Side-chain swaps in a minibinder against a Bacillaceae release factor glutamine methyltransferase

Target sequence: MQPTFTTIREARHWASVFLQEHNRETRVADLLLEYYLGLTFAQLLAYERDPFPEEKKKGFVCSVRNHASTGVPVQHLIGHAHFYGRDFKVNADVLIPRPETEELVVGVKDWMRTYEITSPVIADIGTGSGVIAITLALETNAKVLAADVSNEALGVAQQNAQALAAEVEFRQGSYLEPFYDQQIDVLVSNPPYIAYKDKKEMDDTVLNFDPELALFAEEEGLAAYKAILNQLQEQPSLIAFEIGYNQGEAVKRLIEVRFPEAAVEVRQDINKKDRMVFATHQRFL

Starting binder sequence: MEFLFDLSEEEEEKFLRYVERYAKIYGLSEESEKVQDFMKLMELIYKRGYSIEEASEESRKVFR

Structure prediction before any mutation:
């Protein structure tokens, strides 16, 4: 069925209603309009009575219908995602960055400021598209190392580092194995932490389009944390993990078993959900 | 520091959390002109029926 809109406002209305009828977020309409029209959101509002460009109509309509029917993320349709003030290339080989992951970067930067650490060696384990590693390299004077088991993910991360002029050393490998010869001052990771039993509760947008290696972990979602902690030969100055909202006490305990003197804190994200665990070396206390 | 529209106390608190994160990410004073303009744009988008989170995400695209 061909939509009959002629203005940007009418296009937005049609897309919003269509997406809502398919149980999709109507914000996707605005993201696609920004992409196809090359406008900021403010410009969409300002120019909403202007004619919709006829040459863009087929592409826009197809993208709206594709998202509505399949759940393909808008970020895959446009090829990038926003993180920490920058755009990062994404595709099916990497997890689409989550807004709450920005809190992990903020937390590491705050820790560095609090303890006056200027040039630590930071390792980002399971770097995916590189958002944590690249952002820390651009925002601090740290030497940044990043690892992922997926060569495909590292390809995306390397493209992002080049495009953003970030200096990051990428290595392929499982967890800390690529860094056996490195002293690491700060370990940061957003590892897979979703239990396989929770797969059935996930939106098709995430489940069908994000790589399973980036989402799921054995041992009720704790296997990656255990593997990383077991591979550390000595306690870093900081360990910073993103976690699922219900994993705070479990991950805190894993760290306390491995490093009994660590100062371990569960922190909340902007929406007041447990999201992070920070473990500071006792020498800073 | 002043909102353009009347907001509930709960809305104001949530709005300010997003403004503060924006300021922190960009290394800006909360009193800076850029942060004030960010907050104003967030309010305008919010009043068009978007969530505060959505308003923040869209405003950050403008005020990089």
């Amino acid at each position: 069925m061909q939509p009959t809109f002629t203005t940007i406002r009418e296009a937005r209305h049609w897309a919003s209603v269509f997406l809502q009828e398919h149980n999709r977020e109507t914000r996707v309409a605005d993201l696609l309009l920004e992409y196809y029209l090359g406008l900021t959101f403010a410009q969409l509002l300002a120019y909403e009575r202007d004619p919709f460009p006829e040459e863009k109509k087929k592409g826009f309509v197809c993208s709206v219908r594709n998202h509505a029917s399949t759940g393909v993320p808008v970020q895959h349709l446009i090829g990038h995602a926003h993180f920490y003030g920058r755009d990062f290339k994404v595709n099916a080989d990497v997890l689409i960055p989550r807004p709450e992951t920005e809190e992990l970067v903020v937390g590491v930067k705050d820790w560095m400021r609090t303890y006056e650490i200027t040039s630590p060696v930071i390792a980002d384990i399971g770097t995916g598209s590189g958002v944590i590693a690249i952002t820390l390299a651009l925002e601090t004077n740290a030497k940044v190392l990043a690892a992922d088991v997926s060569n495909e993910a590292l390809g995306v991360a390397q493209q992002n580092a080049q495009a953003l002029a970030a200096e990051v050393e990428f290595r392929q490998g499982s967890y800390l194995e690529p860094f056996y010869d490195q002293q690491i001052d700060v370990l940061v990771s957003n590892p897979p932490y979703i239990a396989y039993k929770d797969k059935k509760e996930m939106d098709d947008t995430v489940l069908n389009f994000d790589p399973e290696l980036a989402l799921f972990a054995e041992e009720e979602g704790l296997a990656a944390y255990k593997a990383i902690l077991n591979q550390l030969q000595e306690q870093p100055s900081l360990i910073a993990f993103e976690i699922g909202y219900n994993q705070g006490e479990a991950v805190k305990r894993l760290i306390e078993v491995r490093f009994p003197e660590a100062a371990v804190e569960v922190r909340q994200d902007i929406n007041k959900k447990d999201r992070m665990v920070f473990a500071t070396h006792q020498r800073f206390l | 520091m002043e909102f353009l529209f009347d907001l509930s106390e709960e809305e104001e608190e949530k709005f300010l959390r997003y403004v503060e994160r924006y300021a922190k990410i960009y290394g800006l004073s909360e009193e800076s002109e850029k942060v004030q303009d960010f907050m104003k744009l967030m309010e305008l988008i919010y009043k068009r029926g978007y969530s505060i989170e959505e308003a923040s995400e869209e405003s950050r695209k403008v005020f990089r």

The site on the methyltransferase included a mixed charged and nonpolar patch (R12, R27, D30, E34, F41), a stretch around H82 and Y84, a helix bearing E102, E103, V106 and D110, and the I270–K272 loop. All structures and binding effects described here were computed, not measured. Swaps refer to the binder, and the parent was the best design at each step.

1. With R17->E/E57->W in place, the binder was predicted to fall far short of the parent. On helix 1, R17 had packed against target I270 and K272 and hydrogen-bonded to the I270 backbone. On helix 3, E57 had formed a salt bridge with target R27. The mutant could not be placed reliably, and either loss could have been responsible.

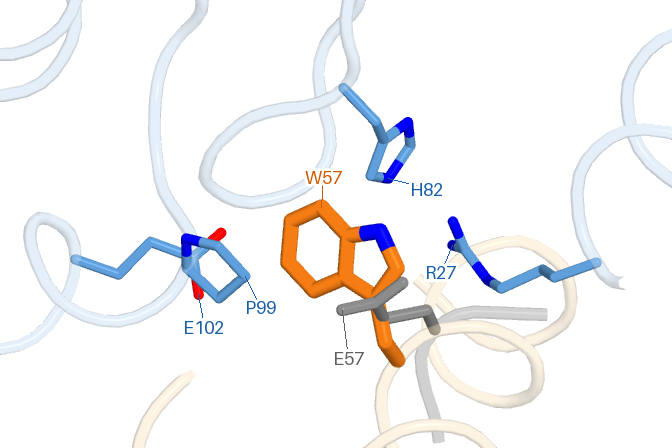
E57->W near target R27, H82, P99 and E102, with the old side chain gray, the new one orange and target residues blue. Each close-up shows one of several predicted models, with close polar atoms joined by dashes; the text goes by what most predictions agree on, which may be fewer bonds.

2. Y18->W was expected to lower affinity. Y18, on helix 1, had rested on target I270 and hydrogen-bonded to N271. The larger indole may have fitted poorly against this loop, although no dependable pose emerged to show it.

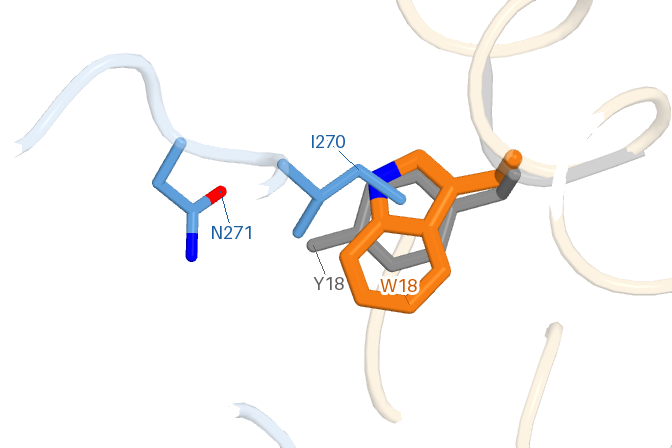
Y18->W, overlaid on the parent's pose, beside target I270 and N271.

3. For K14->L, predicted binding was essentially flat. The helix 1 lysine had grazed target N271, and leucine only brushed I270 and N271. Elsewhere, binder R21 gained a salt bridge with target E102, while Y18 lost its bond to N271. The parent was kept.

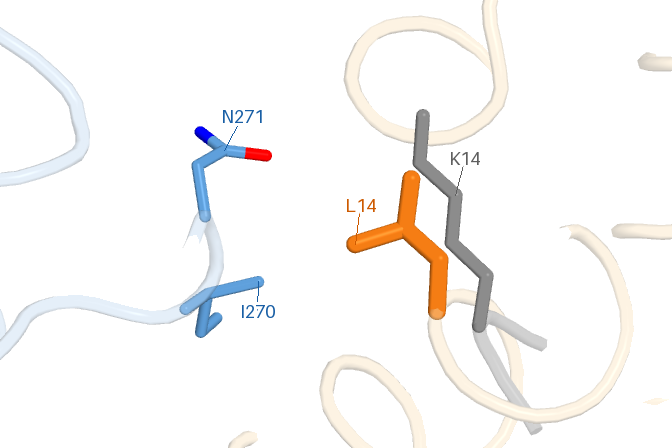
K14->L beside target I270 and N271.

4. K14->L/R21->L reinforced the modelled interaction, and this mutant became the parent. L21, on helix 1, gave up arginine's salt bridge with target E103 but packed against both E103 and I270. L14 remained peripheral. Since K14->L alone had been neutral, the gain probably came from L21, a compact nonpolar partner for the target's isoleucine.

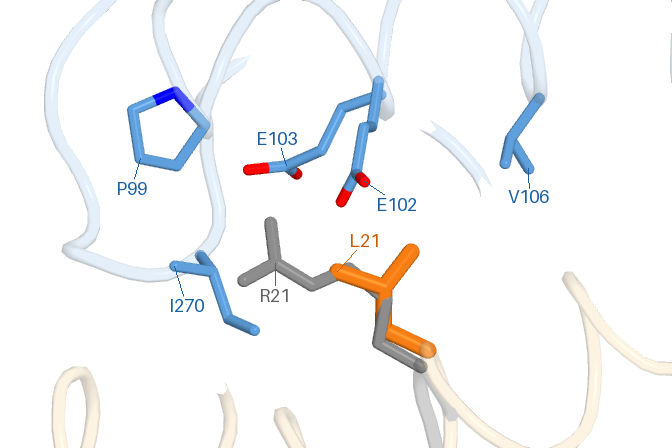
R21->L among target P99, E102, E103, V106 and I270.

5. The sequence containing E58->F was predicted to bind more tightly and was carried forward. On helix 3, E58 had contacted target F41 and paired with R27, but lay near the like-charged E34. Phenylalanine packed against target R27, D30, L31, E34 and F41. Broader packing and relief of repulsion plausibly outweighed the lost salt bridge.

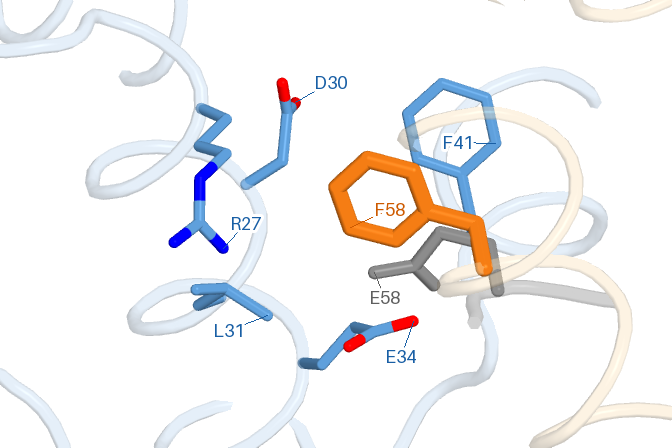
E58->F against target R27, D30, L31, E34 and F41.

6. For I25->H/L41->Y/K61->R/V62->L, computed binding became much worse. On helix 1, I25 had packed on target Y84 and E102, and histidine added hydrogen bonds to both and to K109. Binder Y41 bonded to the backbone of target A42, and R61 kept the salt bridge with target E34. However, L62 largely lost valine's contact with target T40, and binder K24 lost its pairing with target D110. The new hydrogen bonds apparently did not compensate.

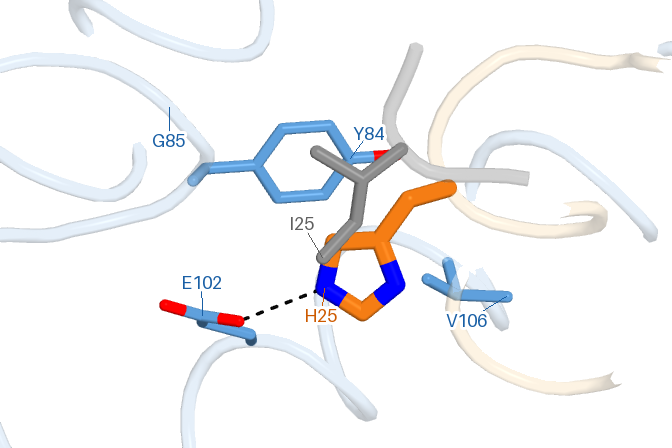
I25->H near target Y84, G85, E102 and V106.

7. Carrying R48->M/R60->F/R64->M, the binder greatly underperformed the parent in the prediction and had no trustworthy pose. R48, on helix 2, had packed on target L45. R60, on helix 3, had paired with target E102, and the terminal R64 had engaged target H82 and D87. Nonpolar replacements could not supply those polar bonds, but no single swap was isolated.

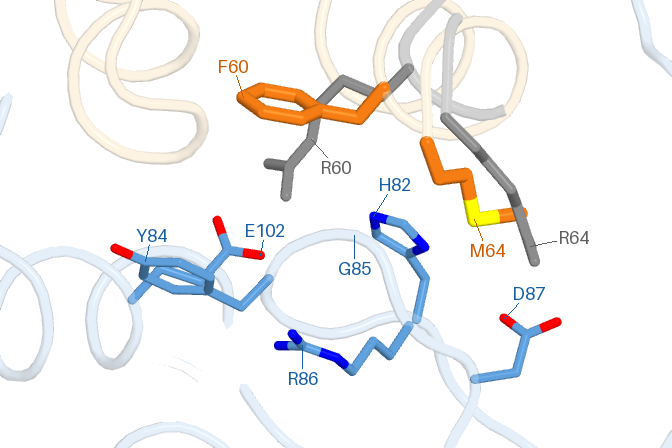
R60->F and R64->M near target H82, Y84, D87 and E102.

8. R48->L/E57->Q/R60->E was expected to raise affinity, and all three swaps were retained. L48 packed on target F41 instead of L45. Q57 lost the salt bridge with target R27, which paired with binder E54 instead. E60 hydrogen-bonded to and packed on target H82, despite sitting near the like-charged E102. Arginine was thus dispensable at 48 and 60, though the source of the gain was unresolved.

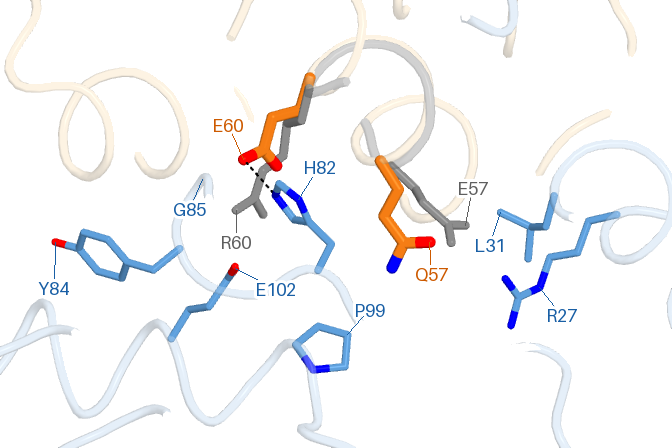
R60->E and E57->Q near target R27, H82, P99 and E102.

9. The call for F15->M/Y22->M/F58->E/K61->A was a rise in predicted binding, making this the new parent. Helix 1 positions 15 and 22 made no lasting target contact before or after. The restored E58 traded phenylalanine's broad packing for a salt bridge with target R27. A61 gave up the pairing with target E34 and packed on T40, while binder Y26 gained a hydrogen bond to target H82. The contacts did not clearly explain the gain, and the methionines may have acted through the binder's own packing.

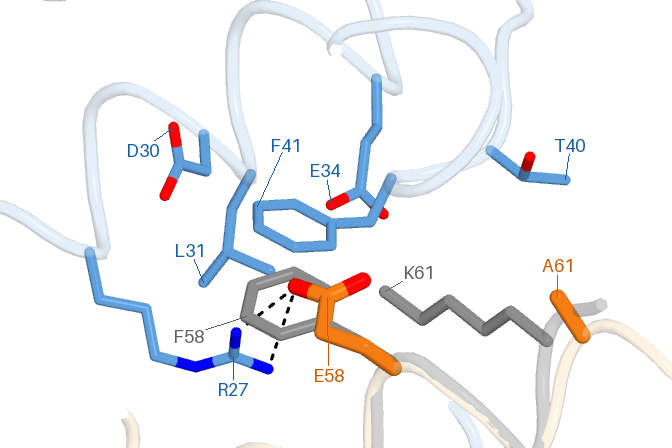
F58->E and K61->A near target R27, E34, T40 and F41.

10. E13->V/Y18->L/I25->L severely undermined the modelled interaction, leaving the pose uncertain. Valine could not replace E13's salt bridge with target K272. The leucines changed the shapes that had met target I270 (from position 18) and Y84 and E102 (from 25). Any of these helix 1 swaps could have contributed.

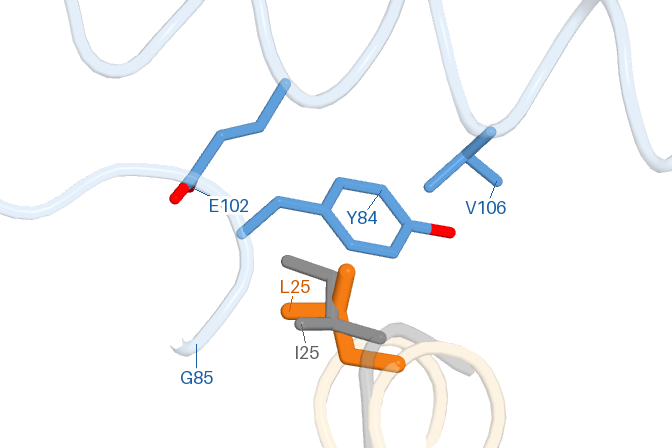
I25->L, overlaid on the parent's pose, near target Y84, E102 and V106.

11. The sequence containing Y18->W/L21->Y/E58->W/E60->S was predicted to bind far more loosely, with no reliable placement. Larger rings replaced two residues that had packed on target I270, and the glutamates bonded to target R27 and H82 were removed. Crowding was a plausible cause, as W18 had already been unfavorable alone.

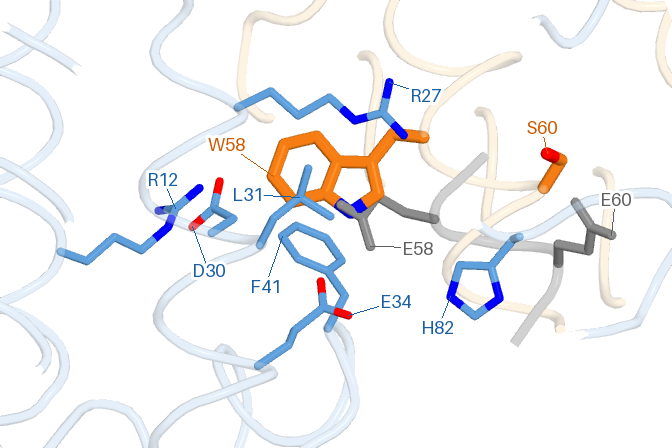
E58->W and E60->S near target R27, E34, F41 and H82.

12. As for Y18->E/I25->V/Y26->L, computed binding deteriorated sharply and no convincing pose was found. The swaps put a charge where tyrosine had met target I270, shortened the side chain facing Y84, and removed the tyrosine that had bonded to H82 and packed on G85. Their separate costs were unknown.

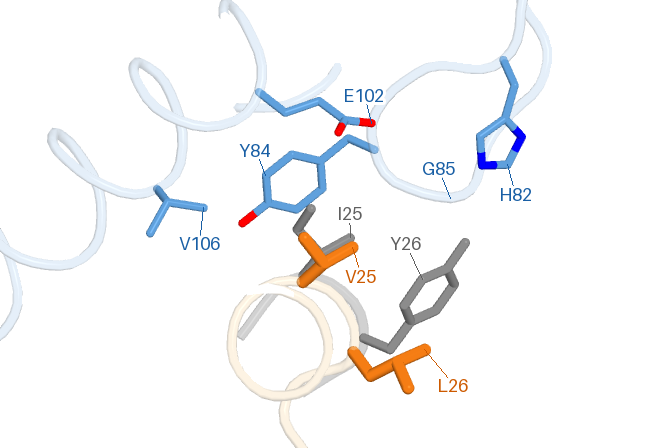
I25->V and Y26->L, overlaid on the parent's pose, near target H82, Y84 and G85.

13. With Y18->T in place, the binder roughly matched the parent in predicted binding and was not adopted. Threonine only skimmed target I270, while binder R64 gained a hydrogen bond to target H82. The ring at 18 therefore appeared nonessential.

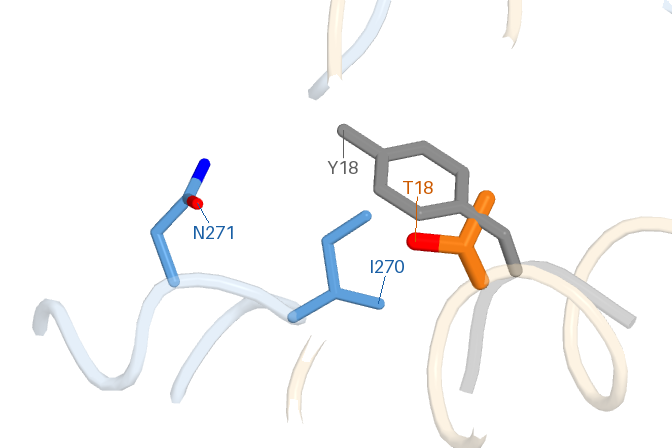
Y18->T beside target I270 and N271.

14. E54->N/E58->L was expected to lower affinity greatly. On helix 3, N54 hydrogen-bonded to target R27 and D30, whereas L58 lost the R27 salt bridge and packed on F41 and A42. Binder L14 lost contact with target I270, and Y26 with H82 and G85. Removing both acids near R27 may have let the binder shift.

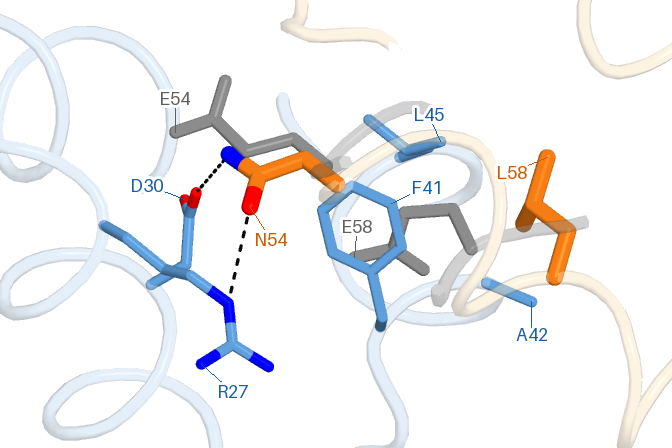
E54->N and E58->L near target R27, D30, F41 and A42, with the parent overlaid on the mutant's pose.

15. For K24->Y/Y26->R/Y50->F, predicted binding was steeply down. On helix 1, Y24 kept the packing on target V106 but lost the salt bridge with D110, and R26 scarcely reached target H82 and G85. In the loop, F50 still met target F41 but lacked the hydroxyl to bond with R12. Each swap removed a polar link, and the losses may have added up.

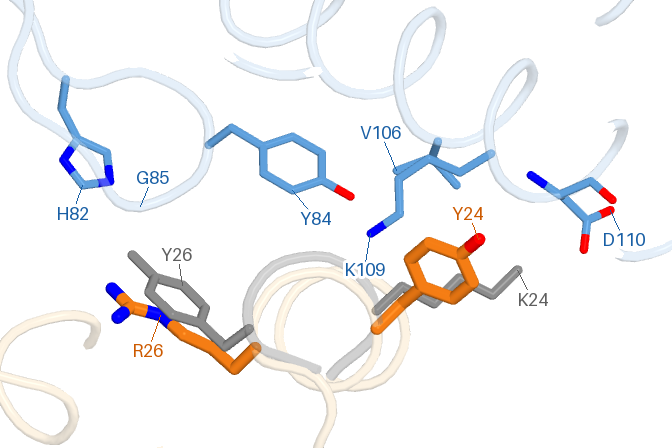
K24->Y and Y26->R near target H82, G85, V106 and D110.

16. L21->K/E60->S weakened the modelled interaction. K21 kept the packing on target E103 and I270, paired with E102 and bonded to the P99 backbone. S60 lost the hydrogen bond to target H82, which binder R64 engaged instead. The decline could have reflected that loss or the cost of partly burying a charge at 21, consistent with mutant 4.

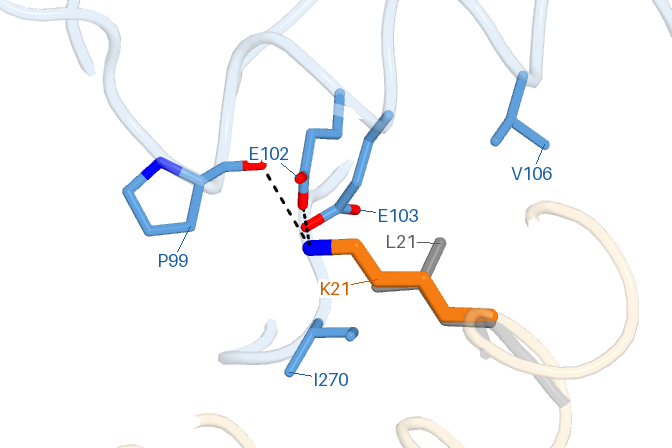
L21->K among target P99, E102, E103 and I270.

17. The sequence containing Y18->F was predicted to bind about as tightly as the parent, which was kept. Phenylalanine packed on target I270 as tyrosine had, suggesting that the hydroxyl contributed little.

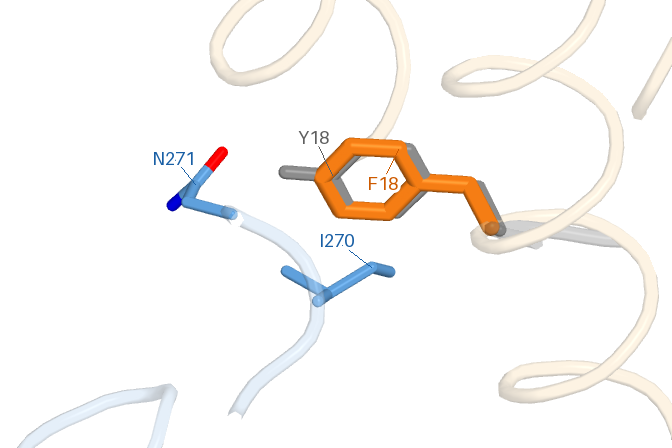
Y18->F beside target I270 and N271.

The best design was mutant 9, with a confidently modelled interface and far better predicted binding than the start. It carried K14->L/F15->M/R21->L/Y22->M/R48->L/E57->Q/R60->E/K61->A.

Final binder sequence: MEFLFDLSEEEEELMLRYVELMAKIYGLSEESEKVQDFMKLMELIYKLGYSIEEASQESEAVFR

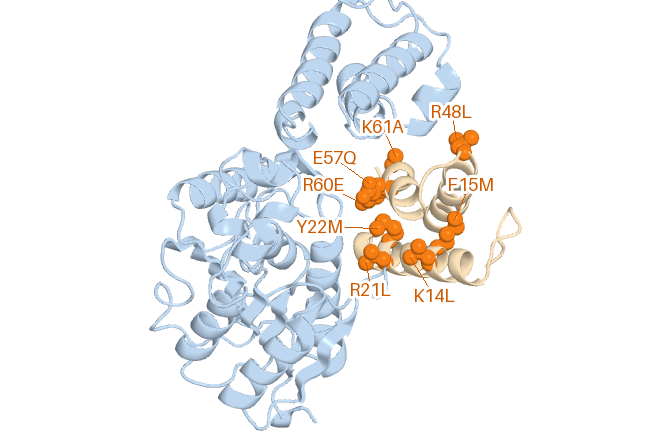
The final complex, with the target pale blue, the binder pale orange and side chains differing from the start as orange spheres.

Overall, the predictions favored nonpolar packing around target I270, especially from leucine at binder position 21. Position 18 accepted tyrosine, phenylalanine or threonine. Near target R27 and F41, phenylalanine at 58 helped as a single swap, but the best design used glutamate there, alongside E54, Q57 and a small A61 against target T40.

The favored interface also kept binder I25 on target Y84, R17 on the I270 loop, and polar links from binder to target: E13 to K272, K24 to D110, Y26 and E60 to H82, and Y50 to R12. These positions were changed only in combinations, so their individual importance remained uncertain. The predictions argued against tryptophan at 18, a positive charge at 21, and removing several of these links at once. Extra hydrogen bonds or salt bridges did not by themselves ensure better predicted binding.